The site on selenoprotein W from Euplotes crassus posed a problem of gripping a surface with few side chains to hold. It was centred on a stretch rich in glycine and cysteine, where much of the exposed chemistry was backbone, with aromatic and positively charged residues nearby. The starting binder was an 86-residue miniprotein. Nothing here came from a binding measurement; all structures and outcomes were computed.

Target sequence: MDSTTKGHIVVNYCGGCGYLPKARYVQEAVENRFPGDFSFDLKADVGKTGRLEVTVFVGDDTEGKLVHSKDKGQGFVKDSNVDSVLDSIAALLE

Starting binder sequence: HFHFPNANLSKEERKIVFNYFVDRIRYLLIEKGLASEETIREIEKQMRESLDYVVEQGMNVAQMKDMFRHILAEYDPKLVKVVDEL

The two are predicted to dock like this:
Amino acid sequence: MDSTTKGHIVVNYCGGCGYLPKARYVQEAVENRFPGDFSFDLKADVGKTGRLEVTVFVGDDTEGKLVHSKDKGQGFVKDSNVDSVLDSIAALLE
Amino acid sequence: HFHFPNANLSKEERKIVFNYFVDRIRYLLIEKGLASEETIREIEKQMRESLDYVVEQGMNVAQMKDMFRHILAEYDPKLVKVVDEL
Repeated sequence: MDSTTKGHIVVNYCGGCGYLPKARYVQEAVENRFPGDFSFDLKADVGKTGRLEVTVFVGDDTEGKLVHSKDKGQGFVKDSNVDSVLDSIAALLE
Repeated sequence: HFHFPNANLSKEERKIVFNYFVDRIRYLLIEKGLASEETIREIEKQMRESLDYVVEQGMNVAQMKDMFRHILAEYDPKLVKVVDEL
């Protein structure tokens, strides 16, 4: 990667469930808070997984840090909890 | 009863069919009084914003209906039955 980004974010989501807009919401929120800091990959799951999972890879790290997981009961990322997700990402950059 | 073949929809036909179904769902939710105006607006928005995925994946009618069921169930499982009237 020839970018000077601080990291890379993968959003794994259930496309067949209609979660693309929810994945895009995460990307937009991160880009607003951390402009230019991250590259993104919004990956639709194969099959109907029902999940929405946000993983942050800081620098050259190959092990991502899971900052939000619908599978672990955190629900969708929305206005009521998005600042907590963004704060978790900020902590990783410290 | 609206009928499109499950296979061989063109890209433009897929957009037309998808948007037709969203319009029908919105109408049924309003007509039957099944959700608040705000909830119906949120549902419609999520459905319309999923069109890029529908087109990208080449979804057929059955897949579209299944997606609508998932979206509706997110708000209230009792809404899912309106998909049966499409």

The binder faced the site with two helices. From helix 2, Q46 hydrogen-bonded to the backbone of target G18, E49 lay against target P21, and D52 formed a salt bridge with target R24. Binder Y53 covered target G15, G16, L20 and A44 and hydrogen-bonded to the G16 backbone.

From helix 3, D66 paired with target K48, M67 rested on target G16 and G18, H70 met target C17 and K48, and I71 touched target G18. Binder E74 formed a salt bridge with target K22 and leaned on target F76. Each step made substitutions in the binder and was compared with the baseline, the best design up to that point, beginning with this one.

Step 1 combined I71T and E74N, and the variant was a far poorer predicted binder. It had no reliable pose, so only the original contacts could be read. Threonine put a polar group where isoleucine had covered target G18, while asparagine removed the charge facing target K22 and shortened the reach toward F76. Either could have mattered, and both were discarded.

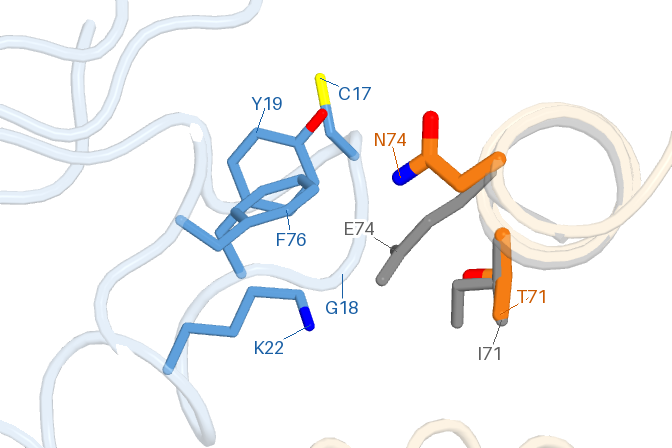
E74N and I71T, laid onto the baseline pose near target G18, K22 and F76, with old side chains in gray, new ones in orange and target residues in blue. Only one of the repeated predictions is pictured each time, with dashes for its possible hydrogen bonds; only those that persist from model to model count as bonds in the text.

Step 2 paired Q46L with Y53I, which was expected to reduce affinity sharply. The binder could no longer be placed with confidence. Neither new side chain could form a hydrogen bond, whereas the old ones had bonded to the target backbone at G18 and G16. Added hydrophobicity apparently did not compensate, and the baseline stood.

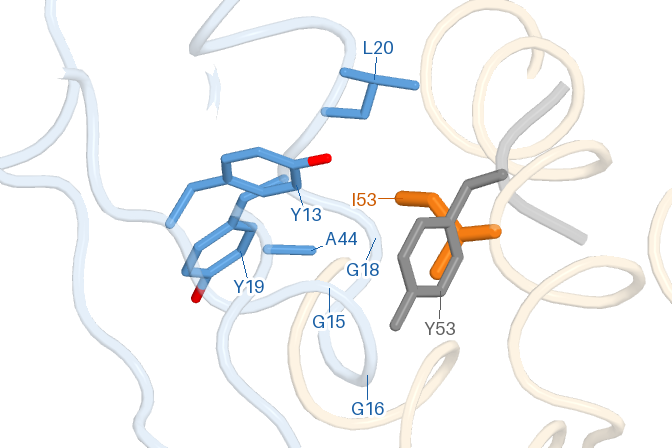
Y53I shown with target G15, G16, L20 and A44.

In step 3, Y53I returned alongside E74D, and the result was far inferior by the score, again without a dependable pose. Aspartate kept the negative charge but offered a shorter reach toward target K22 and F76. Isoleucine lacked the flat ring that had lain across the target's glycines. The repeat cast suspicion on Y53I without isolating it.

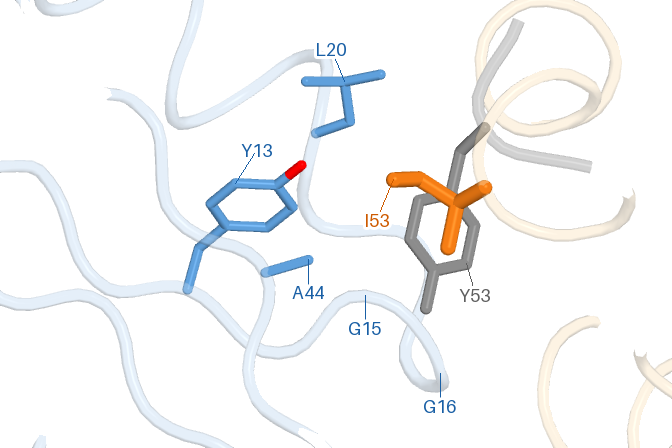
Y53I beside target Y13, G15, G16 and L20.

Step 4 introduced D52E and E74K, giving a much poorer predicted binder with no settled position on the target. Glutamate preserved the charge facing target R24, but lysine placed a positive charge where an acid had paired with target K22. Repulsion was a plausible cause, though the two substitutions could not be separated here. Neither was kept.

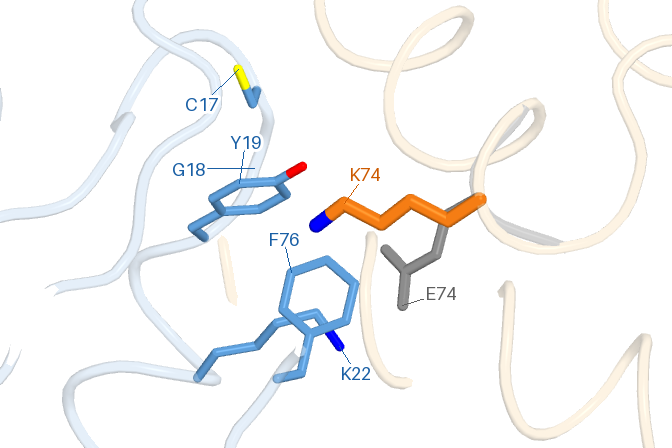
E74K, laid onto the baseline pose, with target Y19, K22 and F76.

E49S and H70Q, tested in step 5, were together expected to reduce affinity greatly. No trustworthy complex emerged. Serine offered less surface to target P21 than glutamate had, and glutamine replaced the ring against target C17 and K48 with a flexible amide. The old contacts did not reveal which mattered more, and the starting design remained the baseline.

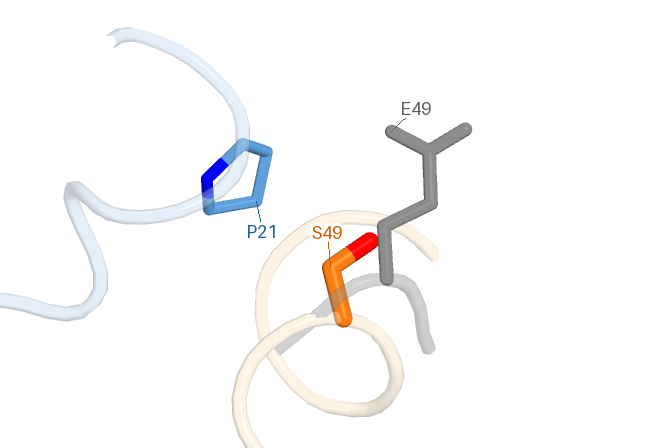
E49S next to target P21.

Step 6 made the single substitution S50N, and the variant was a better predicted binder. Serine had only grazed target G18 and P21; asparagine packed against both and hydrogen-bonded to the G18 backbone. Binder Q46 meanwhile gave up its own bond to G18 and formed one with target K22. Glycine leaves its backbone accessible, and the slightly longer side chain probably filled the gap while bringing an amide within bonding distance. S50N entered the baseline.

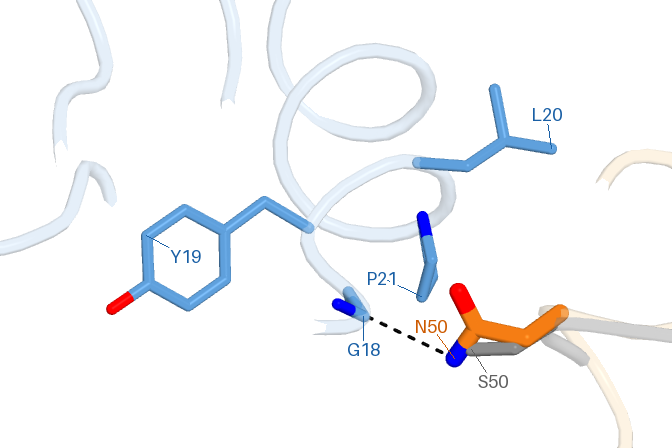
S50N with target G18, Y19, L20 and P21.

Step 7 combined M67I and E74R and proved far inferior by the score. The pose was too uncertain to interpret. Isoleucine branches close to the backbone and may have been unable to follow methionine's path over target G16 and G18, while arginine again reversed the charge opposite target K22. Both were dropped.

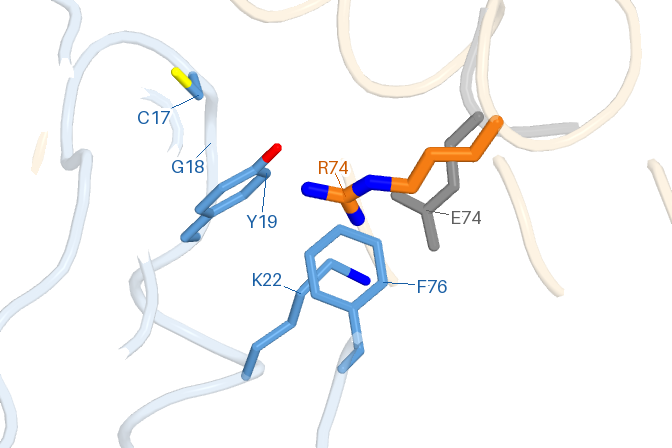
E74R, laid onto the baseline pose, near target Y19, K22 and F76.

Step 8 tested N50Q alone, which was expected to reduce affinity severely. The side chain kept its amide and gained only a methylene, yet no credible pose remained. Asparagine had fitted against target G18 and P21, so glutamine probably overshot the space or misplaced its amide. With serine making little contact, the position appeared to select for length, and N50 was retained.

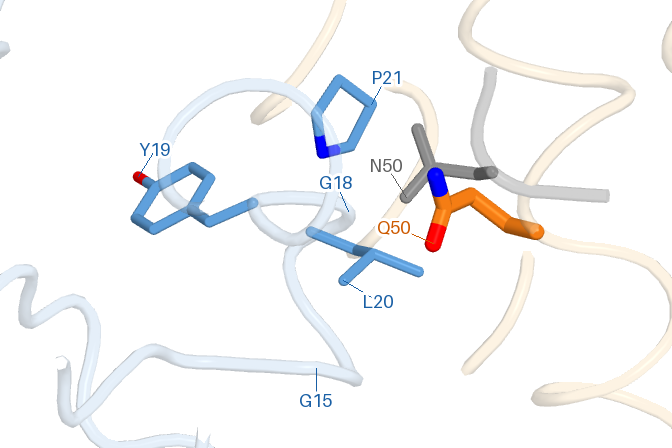
N50Q alongside target G18, Y19, L20 and P21.

Step 9 brought D52E and H70N together, and the design was superior by the score. Binder E52 maintained the salt bridge with target R24. Binder N70 still packed on target C17 and added a hydrogen bond to its backbone, although the contact with target K48 disappeared, as did the salt bridge between K48 and binder D66.

The new backbone bond was an attractive explanation, but neither substitution was tested alone. The tolerance of D52E here also suggested that E74K had been the liability in step 4. Both D52E and H70N were carried forward.

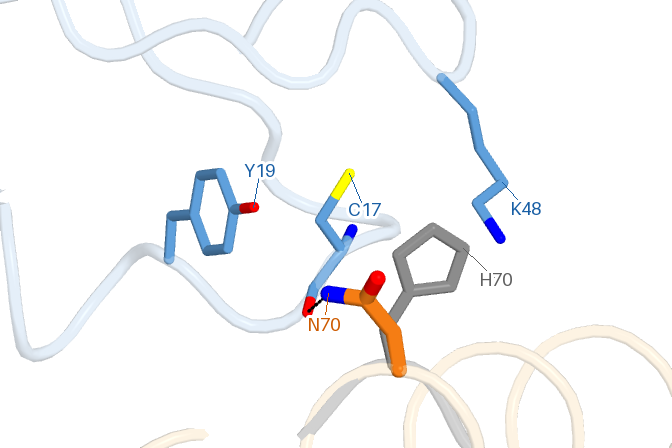
H70N with target C17, Y19 and K48.

In step 10, E52V with E74K yielded a far poorer predicted binder, for which no pose could be trusted. Valine could not continue the salt bridge with target R24, and lysine brought a like charge toward target K22. Both acids facing this basic stretch were thus removed at once, leaving their separate contributions unknown. The baseline was unchanged.

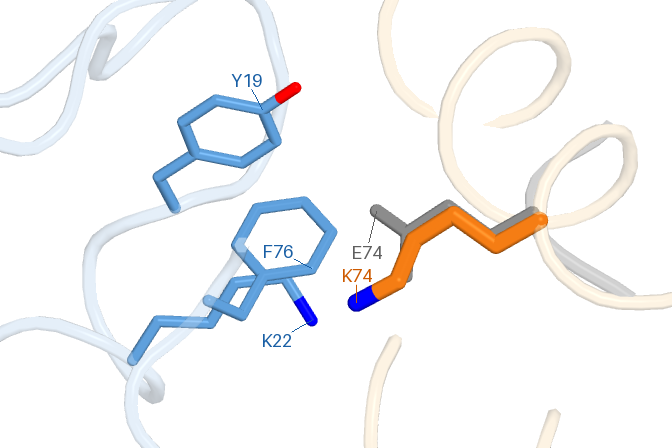
E74K, laid onto the baseline pose, opposite target K22 and F76.

Step 11 paired Q46W with E49G, a combination expected to enhance affinity. Glutamine had hydrogen-bonded to target K22; tryptophan spread across target Y19, P21, K22 and F76 and hydrogen-bonded to the G18 backbone. An indole suits such a patch because it combines a broad nonpolar face with an NH donor. Glycine retained only glancing contact with target L20, P21 and R24, where glutamate had packed on P21.

Binder N50 lost its hydrogen bond to target G18, and binder E74 lost its salt bridge with target K22, so neither interaction was indispensable. The tryptophan's coverage probably outweighed these losses, perhaps with glycine allowing a closer approach, but the credit belonged to the pair. Both joined the baseline.

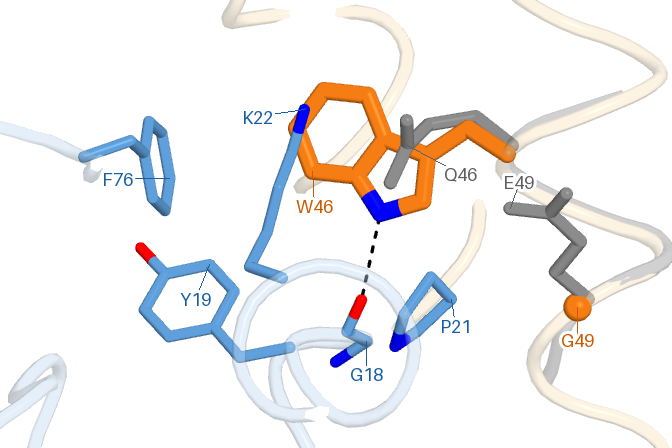
Q46W and E49G with target G18, Y19, P21, K22 and F76.

N50D and Y53M followed in step 12, and the variant was far inferior by the score. It lacked a convincing pose. Aspartate matched asparagine in size but brought a charge to the close contact with target G18 and P21. Methionine supplied neither tyrosine's ring nor its hydroxyl at target G15 and G16. Either loss of fit was plausible, and neither substitution was kept.

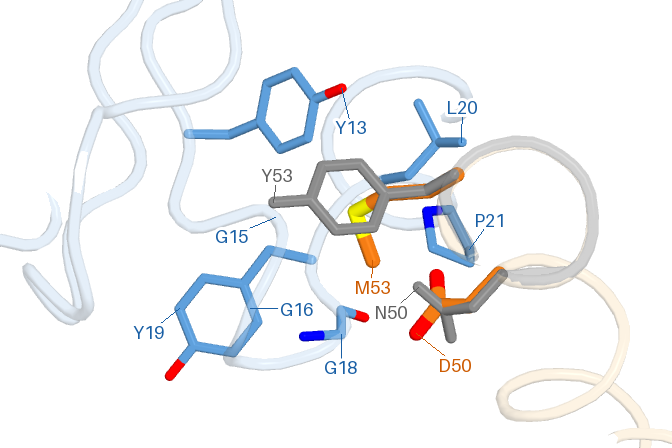
Y53M and N50D, laid onto the baseline pose, near target G15, G16, G18 and P21.

Step 13 made M59Q in a binder loop and left predicted affinity essentially unchanged. Methionine had packed on target G16, which glutamine only brushed. That contact seemed to contribute little, perhaps because binder Y53 and M67 also covered G16. With no clear gain, M59 stayed.

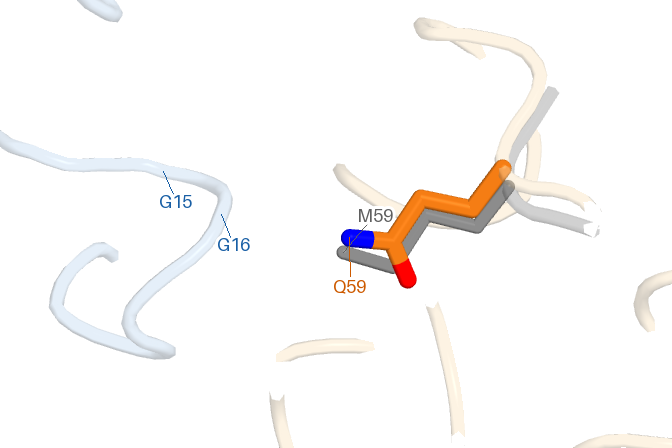
M59Q beside target G15 and G16.

Step 14 tested Y53K by itself and produced a much poorer predicted binder, with no well-defined pose. Tyrosine had covered target G15, G16 and A44 while bonding to the G16 backbone. Lysine could donate hydrogen bonds, but it was flexible, charged and without a flat face. This isolated result, consistent with the earlier pairs containing isoleucine or methionine, suggested a need for tyrosine's shape and polar tip. Y53 was retained.

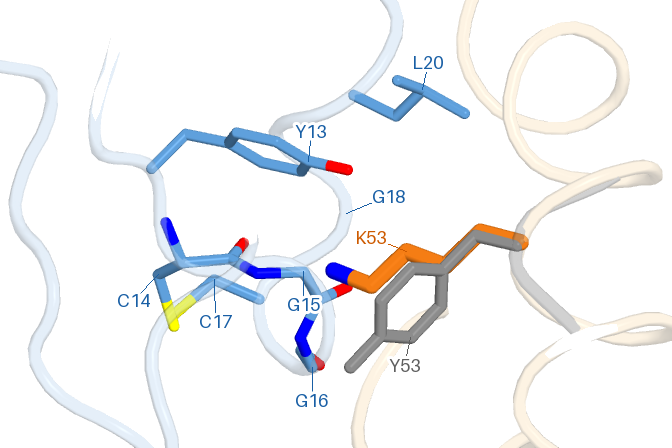
Y53K, laid onto the baseline pose, with target G15, G16, C17 and L20.

G49F, in step 15, was expected to reduce affinity. Phenylalanine packed on target P21, which glycine had hardly reached. Binder N50 regained its bond to the target G18 backbone and binder Y53 picked up target L20, but both Y53 and M59 lost their packing on target G16. The bulky ring may have shifted the binder away from that glycine, at a cost the new contacts did not repay. G49 remained.

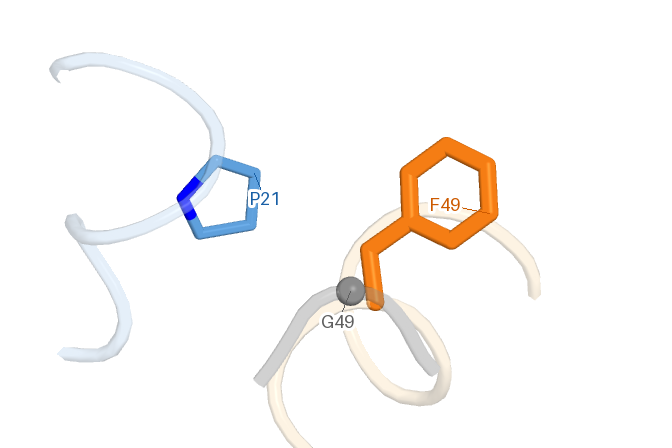
G49F against target P21.

Step 16 introduced M67P, which was far inferior by the score. The packing at this position moved from target G16 and G18 to C17 and G18. Binder W46 lost its bond to target G18 and its contacts with Y19 and F76, while picking up target Y25, and binder N50 bonded to the G18 backbone again. Proline lacks the backbone NH that a helix uses, so it probably distorted helix 3 and disturbed the fit well beyond its own position. It was discarded.

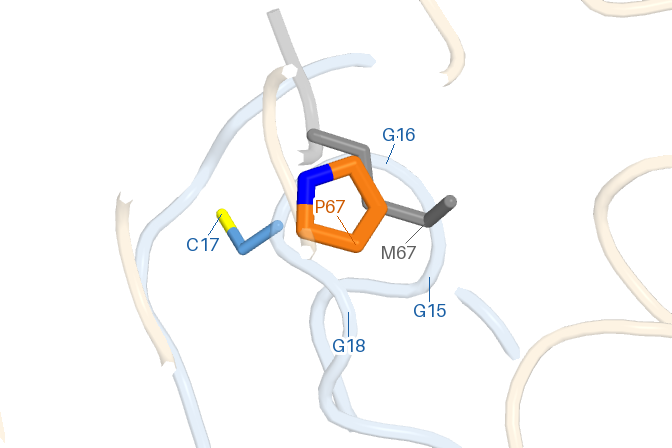
M67P with target G15, G16, C17 and G18.

Step 17 combined W46Q with G49I, and the variant was a far poorer predicted binder. Glutamine made only faint contact with target P21, giving up tryptophan's broad packing and backbone bond. Isoleucine packed on target L20, P21 and R24, and binder E74 recovered its salt bridge with target K22, but binder N70 no longer packed on target C17. Losing the indole was a likely cause, although glutamine had served in earlier baselines and crowding by isoleucine could also have contributed. Neither was kept.

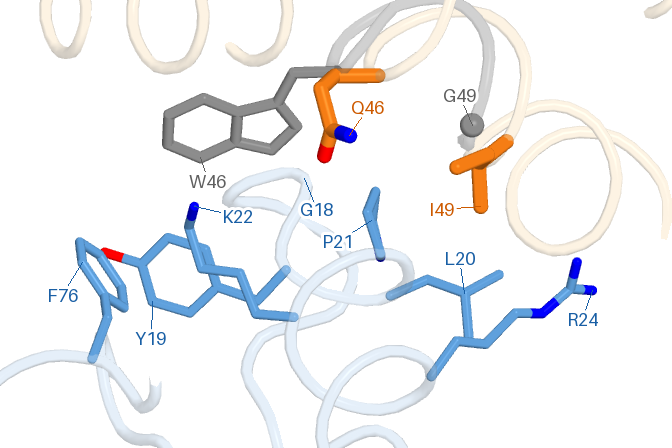
W46Q and G49I with target G18, Y19, L20, P21, K22, R24 and F76.

The best design overall was the baseline from step 11, carrying Q46W, E49G, S50N, D52E and H70N. It was a far better predicted binder than the starting design, and its interface was modelled with confidence.

Final binder sequence: HFHFPNANLSKEERKIVFNYFVDRIRYLLIEKGLASEETIREIEKWMRGNLEYVVEQGMNVAQMKDMFRNILAEYDPKLVKVVDEL

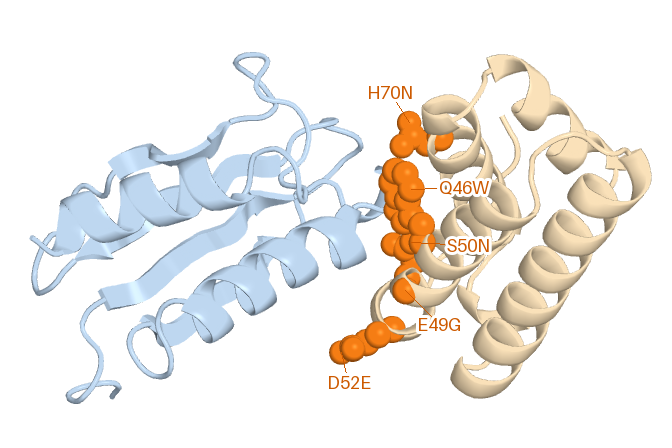
The whole final complex, with the target in pale blue, the binder in pale orange and the side chains that differ from the start as orange spheres.

The predictions favored a binder that covered the target's glycine-rich stretch closely and hydrogen-bonded to its exposed backbone. Tryptophan at binder position 46 did this at target G18 while spanning Y19, P21, K22 and F76, and tyrosine at 53 did it at target G16. Asparagine fitted at 50, against target G18 and P21, and at 70, where it bonded to target C17. Glycine at 49 accompanied the tryptophan, and methionine at 67 lay over target G16 and G18.

At the edges, the predictions favored an acid at binder position 52 facing target R24, and glutamate at 74 beside target F76. Every variant that replaced E74 fared much worse, though always with a second substitution, and its salt bridge alone could not explain that pattern. The contact from binder M59 and the salt bridge to target K48 appeared dispensable. The predictions argued against replacing Y53, lengthening N50, placing a bulky ring at 49 or putting proline at 67, and more tentatively against a positive charge at 74.